# A minibinder against a DUF2237 domain-containing protein

The target is a DUF2237 domain-containing protein.

Target sequence: MKFILLLPIFSLIMSINANDDDKNVFGNPLEVCCTEPLTGFYRNGYCSTGPSDHGRHVVCATVTQEFLDHSKAVGNDLSTRRPEYNFPGLKHGDCWCLCVLRWKAALQRGIAPPVNLAATHQRALDVVPLETLQQYDNSTGFCQNRDECPDR

Starting binder: QKEEMLEFMRRLGFTEDEIIEIMFDLFETGIINYEDFEKGRVSDDSYEDFIEYVEEYFRERRRRRRR

Backbone model:
């Protein structure tokens, strides 16, 4: 086998798997949001998106009790356990890939939850400026370990 | 109408786990209200939006899971 041919084949294989347009808000490869509970439009732990993701589940947020209460009040109940939908219900400190318009609505009411920017898809920027998301960046002292989230 | 919506997705070949995921996504977007779905009170407009959502989901399914 020609070694030069192996190099082009390797590059072609990477191109075949190039659904890698999933970049975070910094233009870097999208990082995992969380897997317990298993989140994401594709239920793979990533806030990745595609043409059929009309909700744009692109904001990796650490939900607070205040956000959960608001979400329930406006018809997006993420706190009640729904065993028929394999949904355990979220608690304060859980992470979830939120629909970007739901996060924006919470922002407009002053109760937006903290976000993990490295795990937030760049498509969120179609709706919310990066500067705004950065004000809610949870990497600056908010819980990175789901077991130690502060009370809200 | 709840059973009609579920059967529509079954005819497209979705598994029960996939149907659960699709319905929860629809609740999260607000396209389908959870209580209206459970009580069979989905409006004609929401039903049309549901059909469109599910058909797009079906087309995307053949390409999803690529990572």
């Amino acid at each position: 086998m020609k070694f030069i041919l192996l190099l082009p084949i390797f590059s072609l294989i990477m191109s075949i798997n190039a659904n890698d347009d999933d970049k975070n808000v910094f233009g870097n490869p999208l990082e995992v949001c969380c897997t317990e509970p298993l989140t994401g439009f594709y239920r793979n732990g990533y806030c990745s998106t595609g043409p059929s993701d009309h909700g744009r589940h692109v904001v990796c947020a650490t939900v607070t009790q205040e956000f959960l209460d608001h979400s329930k009040a406006v018809g997006n109940d993420l706190s009640t356990r729904r065993p028929e939908y394999n949904f355990p219900g979220l608690k304060h400190g859980d992470c979830w890939c939120l629909c970007v318009l739901r996060w924006k609505a919470a922002l407009q009411r002053g109760i937006a939850p903290p976000v993990n920017l490295a795990a937030t898809h760049q498509r969120a920027l179609d709706v919310v400026p990066l500067e705004t998301l950065q004000q809610y960046d949870n990497s600056t002292g908010f819980c990175q370990n789901r077991d130690e989230c502060p009370d809200r | 109408q709840k059973e009609e919506m579920l059967e529509f997705m079954r005819r497209l070949g979705f598994t029960e786990d996939e149907i659960i995921e699709i319905m929860f996504d629809l609740f999260e977007t607000g396209i389908i209200n959870y209580e209206d779905f459970e009580k069979g009170r989905v409006s004609d407009d929401s039903y049309e939006d549901f059909i469109e959502y599910v058909e797009e989901y079906f087309r995307e399914r053949r390409r999803r899971r690529r990572r």

All structures here are computed rather than measured, so read every effect on binding as a prediction.

## Aromatic and polar positions on helices 2 and 4

The starting binder serves as the first template, the design to be edited and compared against. F24M replaces a helix 2 ring that rests on target F87. This mutant should bind less avidly than the template, according to the prediction. No reliable bound arrangement emerges, which suggests that in this setting a flexible methionine cannot stand in for the ring.

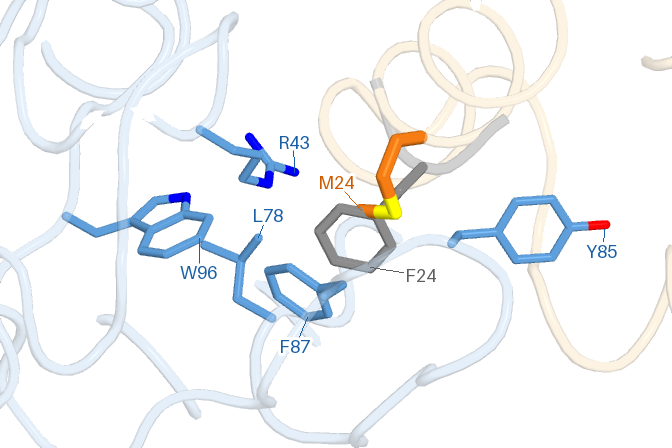
Binder edit F24M beside target L78, Y85 and F87, with the old side chain gray, the new one orange and target residues blue. These views use one predicted model apiece and draw its polar contacts as dashes; only those that persist from model to model count as bonds in the text.

Y57F removes the hydroxyl from a helix 4 tyrosine lying against target F41. The predicted verdict on binding: worsened. The mutant cannot be placed with confidence. Since the ring remains, the hydroxyl seems to matter, although the template shows no target partner for it.

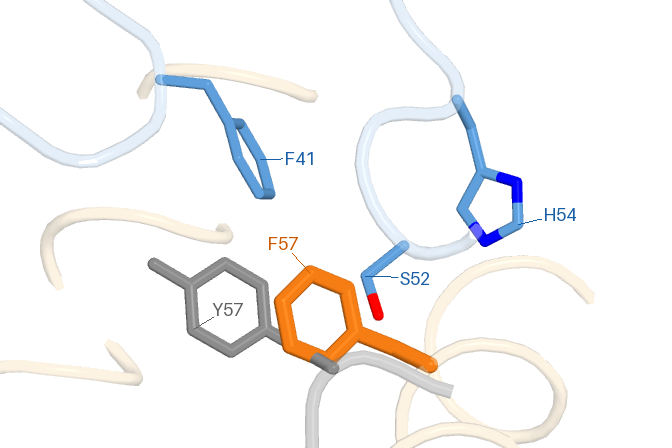
Binder edit Y57F near target F41, S52 and H54.

D17K reverses the charge of a helix 2 residue that only grazes target N86. The mutant is modelled as a far better binder than the template. K17 makes no lasting target contact, but binder E60, over on helix 4, gains hydrogen bonds to the side chain and backbone of target S52. The altered charge may favor this seating indirectly; local contacts do not explain the gain. D17K joins the template.

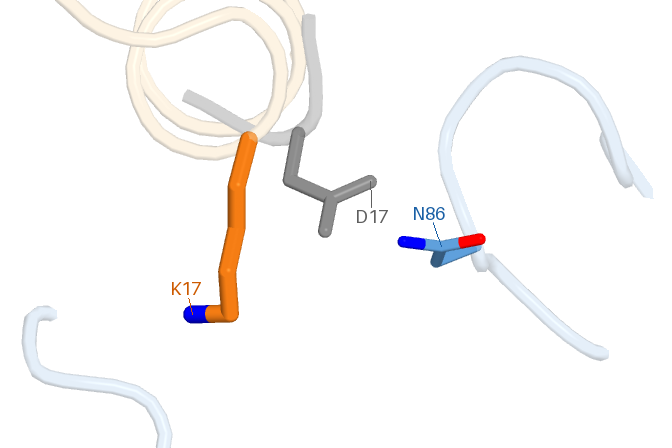
Binder edit D17K near target N86.

The next mutant combines F24M, E28Q, F37R and R67I. Binder F24 lies against target Y85 and F87, while E28 hydrogen-bonds to target H57 and W96 and, through its own backbone, to R102. Binder F37 and R67 merely brush target Y85 and M14, respectively. Swapped into the template, these edits severely impair predicted binding. The complex is poorly defined, and no single edit can be blamed.

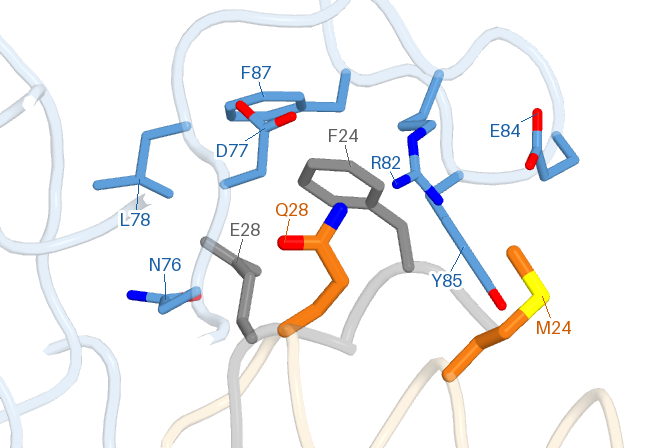
Binder edits E28Q and F24M, with target L78, R82, Y85 and F87.

E60S and R64K both alter helix 4, where E60 hydrogen-bonds to target S52 and R64 has no regular partner. The mutant's computed affinity sinks far below the template's, and its placement is uncertain. Serine may be too short, or lack the charge needed, to take over the carboxylate's bonds, though R64K could contribute.

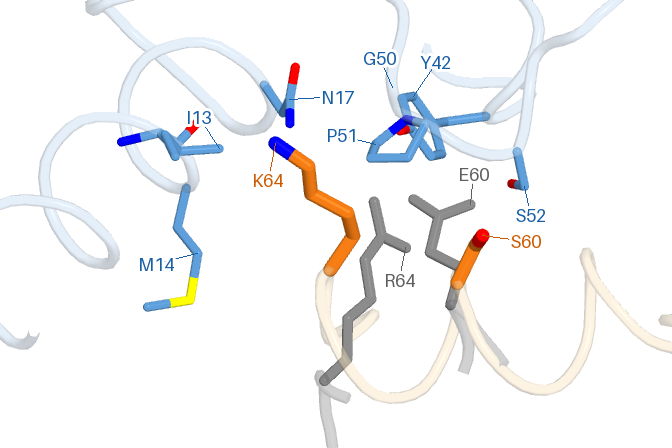
Binder edits E60S and R64K, overlaid on the template's pose near target Y42, P51 and S52.

E21L, F24L, E60H and R64M span both helices. In the template, E21 meets target R43, F24 meets target Y85 and F87, and E60 bonds to target S52, while R64 holds nothing steadily. The mutant is expected to bind far less avidly than the template. It finds no convincing position, plausibly because an aromatic contact and a polar anchor change at once.

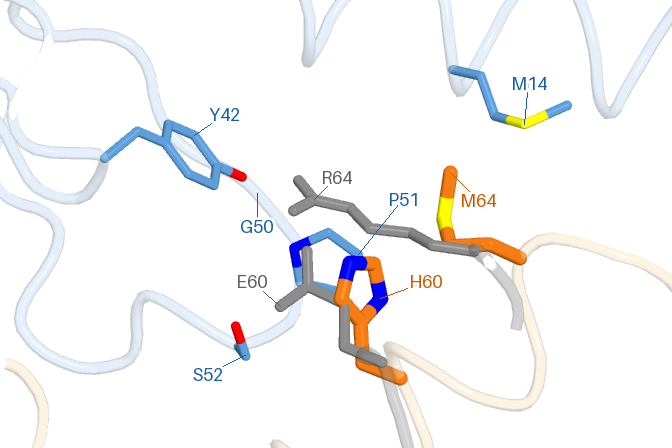
Binder edits E60H and R64M, overlaid on the template's pose near target M14, Y42 and S52.

M23L, F24W, E28R and Y53H all change contact residues: M23 touches target Y85, F24 touches target Y85 and F87, E28 bonds to target H57, W96 and R102, and Y53 leans on target H54. The computed verdict: binding is much worsened. No dependable complex results. One possible cause is that arginine cannot accept hydrogen bonds as glutamate does, and brings positive charge near target R102.

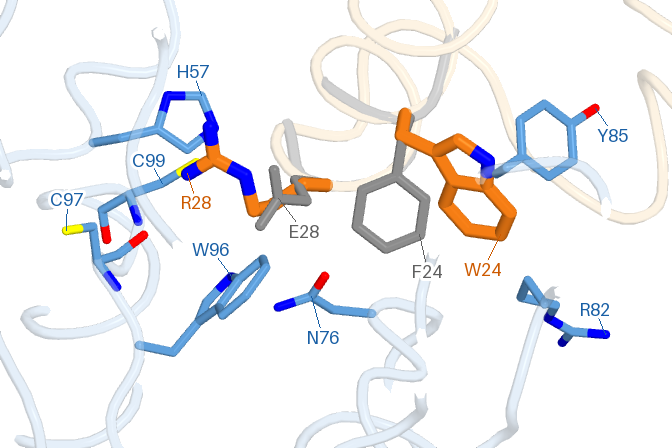
Binder edits E28R and F24W, overlaid on the template's pose near target H57, Y85 and W96.

## The face of helix 2 and its surroundings

F27W enlarges a binder ring that sits against target Y85. The mutant is predicted to be a far worse binder than the template. Its docking is unresolved, but this lone edit suggests that a site suited to a phenyl ring cannot accommodate the larger indole.

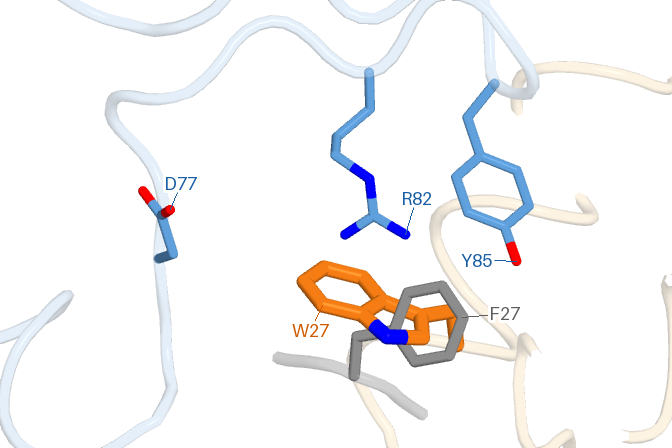
Binder edit F27W near target D77, R82 and Y85.

I20G removes a side chain resting on target Y85, and D25N neutralizes one that forms a salt bridge with target R43 and touches F41 and H57. Introduced into the template, the pair boosts predicted binding. N25 keeps the packing and hydrogen-bonds to target R43 and the backbone of F41, while G20 only skims target residues 84 to 86.

An amide can donate hydrogen bonds as well as accept them, which may suit this site better than a carboxylate. Binder F24 and E28 also now reach target L78, and binder T29 reaches target G55, although binder Y34 loses its bond to target E84 and binder E56 leaves target H54. The helix may have settled differently. Neither edit is tested alone, and both enter the template.

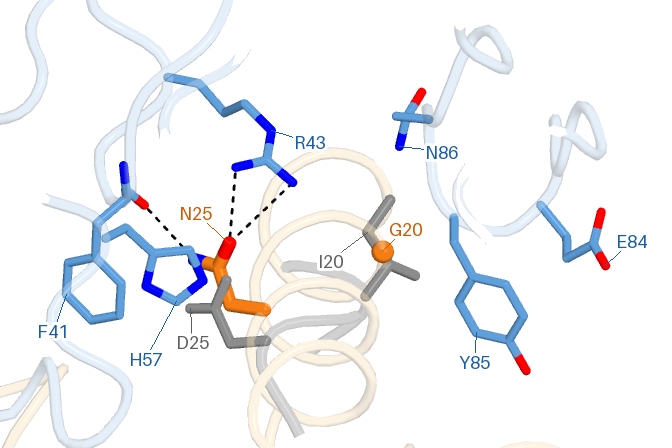
Binder edits D25N and I20G, with target F41, R43, H57 and Y85.

K2L, E21Q, E28K and E56D come together. Binder K2 grazes target Y85, E21 lies on target R43, and E56 on target P51 and S52; E28 holds its bonds to target H57, W96 and R102. The mutant's predicted affinity falls far below the template's, with no trustworthy bound structure. Each replacement of E28 has accompanied a large loss, hinting that its carboxylate matters, but always alongside other edits.

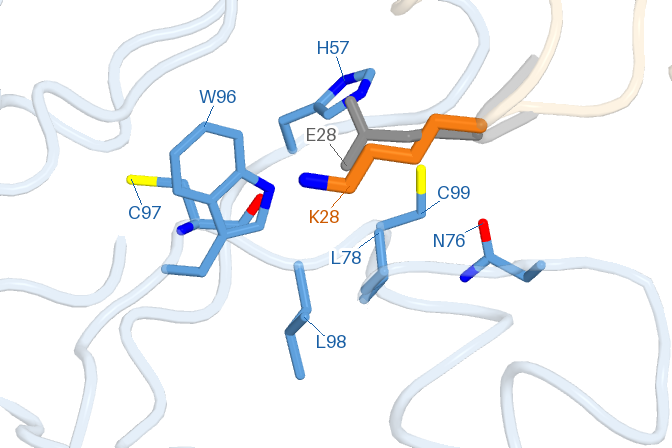
Binder edit E28K, overlaid on the template's pose near target H57, L78 and W96.

The next mutant carries E21I, L26A, T29S and F37Y. Binder E21, T29 and F37 touch target R43, G55 and Y85, respectively, while L26 has no persistent contact. By the prediction, this mutant should bind more avidly than the template. S29 now hydrogen-bonds to the backbone of target G55, and I21 and Y37 keep their predecessors' partners. Binder E38 is no longer close to the like-charged target E84, and binder Y53 leaves target H54. The new bond and eased repulsion may both help, but credit belongs to the set, which is carried forward whole.

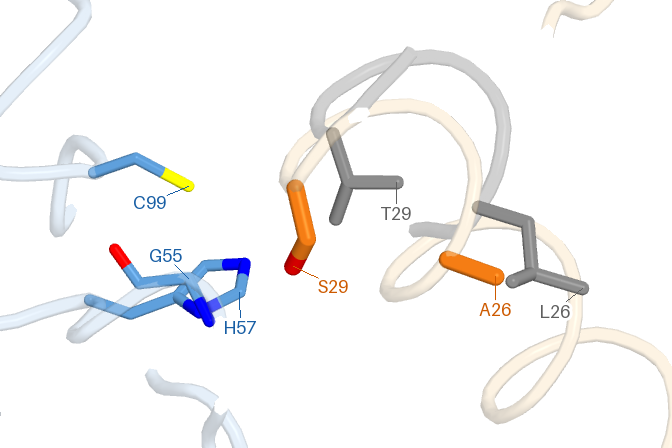
Binder edits T29S and L26A near target G55, H57 and C99.

## The target's S52 and Y85 loops and the interface rim

K17E, Y34Q, E60L and R67V are made together. Binder Y34 bonds to target R82 and rests on Y85; binder E60 bonds to target Y42 and S52 and lies along G50 and P51. Binder K17 and R67 just brush target N86 and S15. The modelled verdict on binding: worsened. L60 retains only a contact with target P51, Q34 scarcely reaches its partners, and binder E38 again nears target E84. Although E17 now rests on target N86, the lost hydrogen bonds probably weigh more, and undoing the positive charge at 17 may also cost.

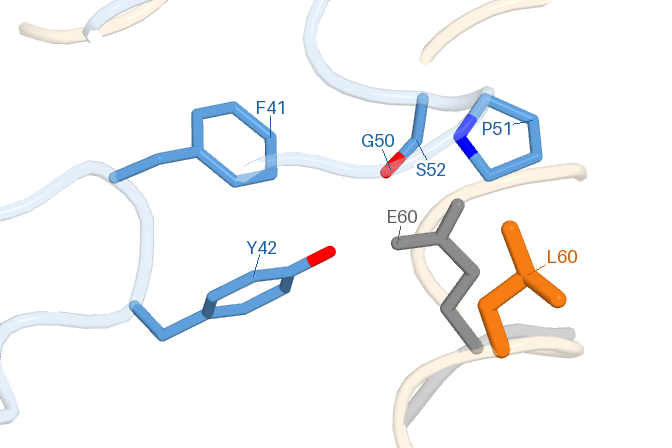
Binder edit E60L near target Y42, G50, P51 and S52.

R67Q changes the binder's terminal residue, which lightly touches target S15. The mutant is predicted to be about as good a binder as the template. Q67 has no stable contact, consistent with a tail that contributes little. The edit is not kept.

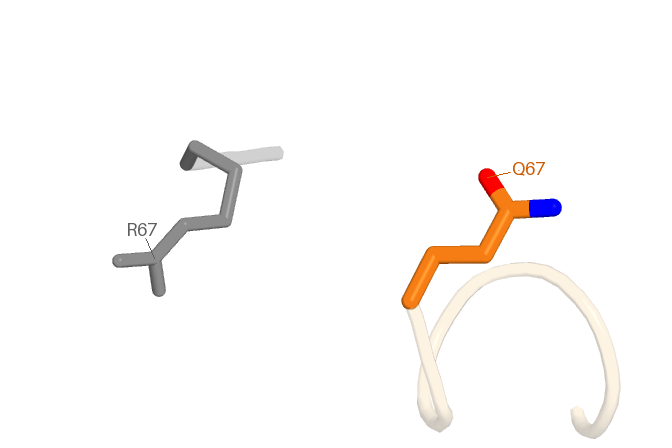
Binder edit R67Q, with the old binder overlaid on the new pose and no target residue close enough to draw.

I21L, F24Y, Y53S and E56T alter packing residues: I21 against target R43, F24 against target L78, Y85 and F87, Y53 against target F41, and E56 against target P51 and S52. Placed in the template, the edits sharply impair computed binding. L21 and T56 keep those partners. Y24 bonds to the backbone of target D77 but leaves L78, S53 touches target H54 instead of F41, and binder S29 loses its bond to target G55. The added hydroxyl may displace helix 2, though losing the ring at 53 could matter as much.

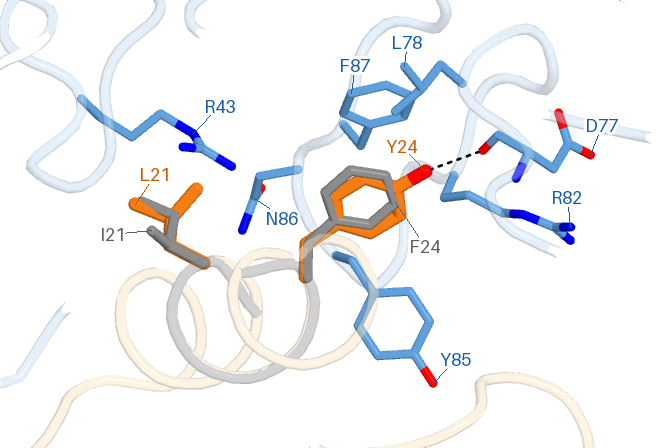
Binder edits F24Y and I21L, with target R43, D77, L78, Y85 and F87.

E60D shortens the binder acid that bonds to target Y42 and S52. The mutant's predicted affinity stays roughly level with that of the template, which is retained. D60 gives up contact with target G50, P51 and the S52 backbone, yet still bonds to Y42 and S52. Those side-chain bonds appear to matter more than length.

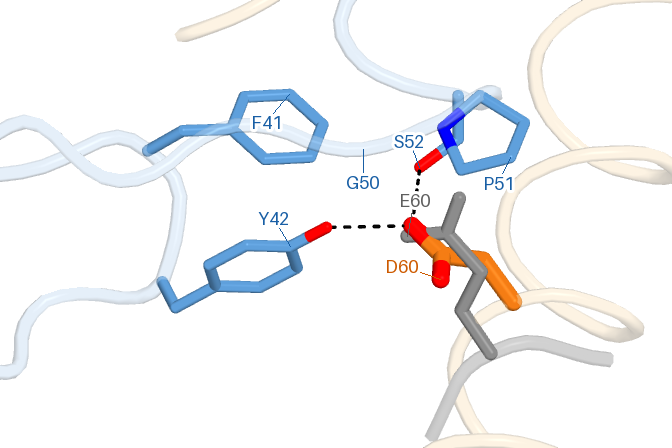
Binder edit E60D near target Y42, G50, P51 and S52.

R62E reverses a helix 4 charge that has no steady partner on the target. The mutant is expected to bind much as the template does. E62 is likewise unengaged, so charge here seems unimportant, and the template stands.

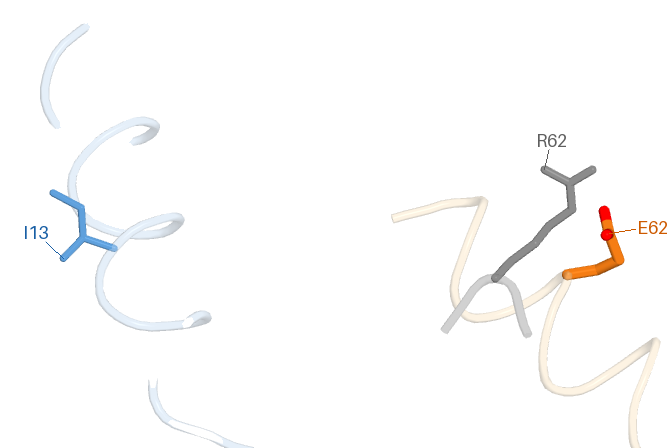
Binder edit R62E, with target I13.

F24M is now made in a template where F24 meets target L78, Y85 and F87. The predicted verdict on binding: steady. M24 keeps target Y85 and F87, while binder N25 gains a hydrogen bond to target H57 and binder E28 a salt bridge with target R43. The same edit hurt the starting binder, so the remodelled helix may now compensate for the missing ring. The template keeps F24.

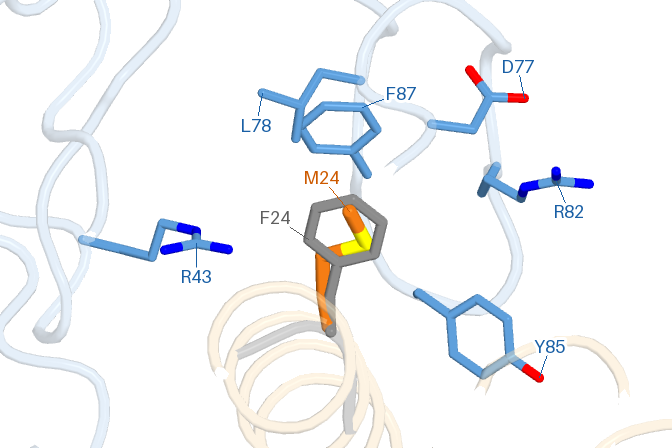
Binder edit F24M near target R43, L78, Y85 and F87.

E16A, K17N, Y53F and R67Q mostly affect the rim. Binder E16 and K17 graze target N86, R67 grazes target S15, and Y53 rests on target F41. The mutant is modelled as about as good a binder as the template, and is not adopted. N17 hydrogen-bonds to target N86, and F53 touches target F41 and H54. These added contacts apparently bring little net benefit.

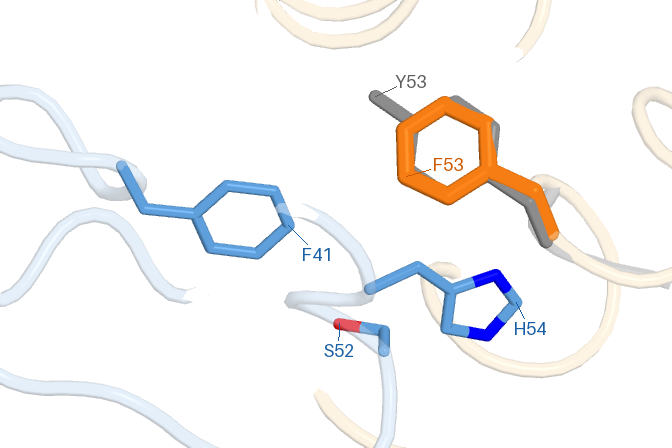
Binder edit Y53F near target F41, S52 and H54.

## The whole interface

The best design carries D17K, I20G, E21I, D25N, L26A, T29S and F37Y. Its interface is modelled with confidence, and it is predicted to bind far better than the starting binder.

Its sequence: QKEEMLEFMRRLGFTEKEIGIIMFNAFESGIINYEDYEKGRVSDDSYEDFIEYVEEYFRERRRRRRR

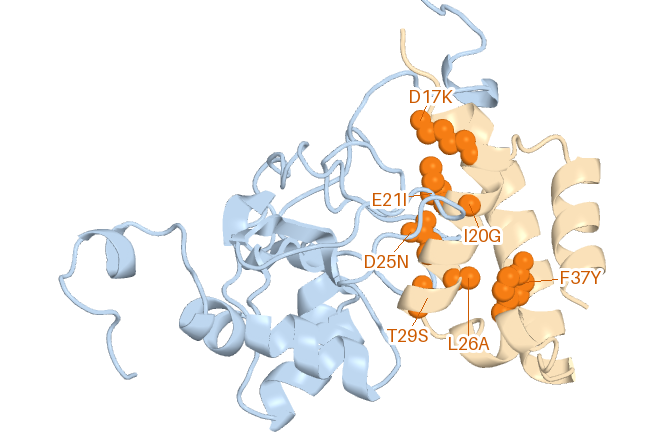
The final complex, with the target pale blue, the binder pale orange and side chains that differ from the start as orange spheres.

The predictions favor a binder that surrounds target Y85 with nonpolar and aromatic side chains, here M23, F24, F27, Y34 and Y37, with F24 also reaching target L78 and F87. Phenylalanine suits binder positions 24 and 27; methionine at 24 is tolerated only in the later template.

Beside this patch, they favor polar groups matched to the target's loops: N25 for target R43 and the F41 backbone, S29 for the target G55 backbone, and E28 for target H57 and the strand residue W96. Helix 4 does best with rings at 53 and 57 against target F41, and with either acid at 60 for target Y42 and S52. At binder position 17, lysine is strongly preferred to aspartate despite making little contact, whereas 62 and 67 tolerate the single edits tried.

The predictions argue against tryptophan at binder position 27 and against removing the hydroxyl of binder Y57. Less certainly, because the evidence comes from combined edits, they disfavor enlarging F24 or giving up the binder's carboxylates at 28 and 60.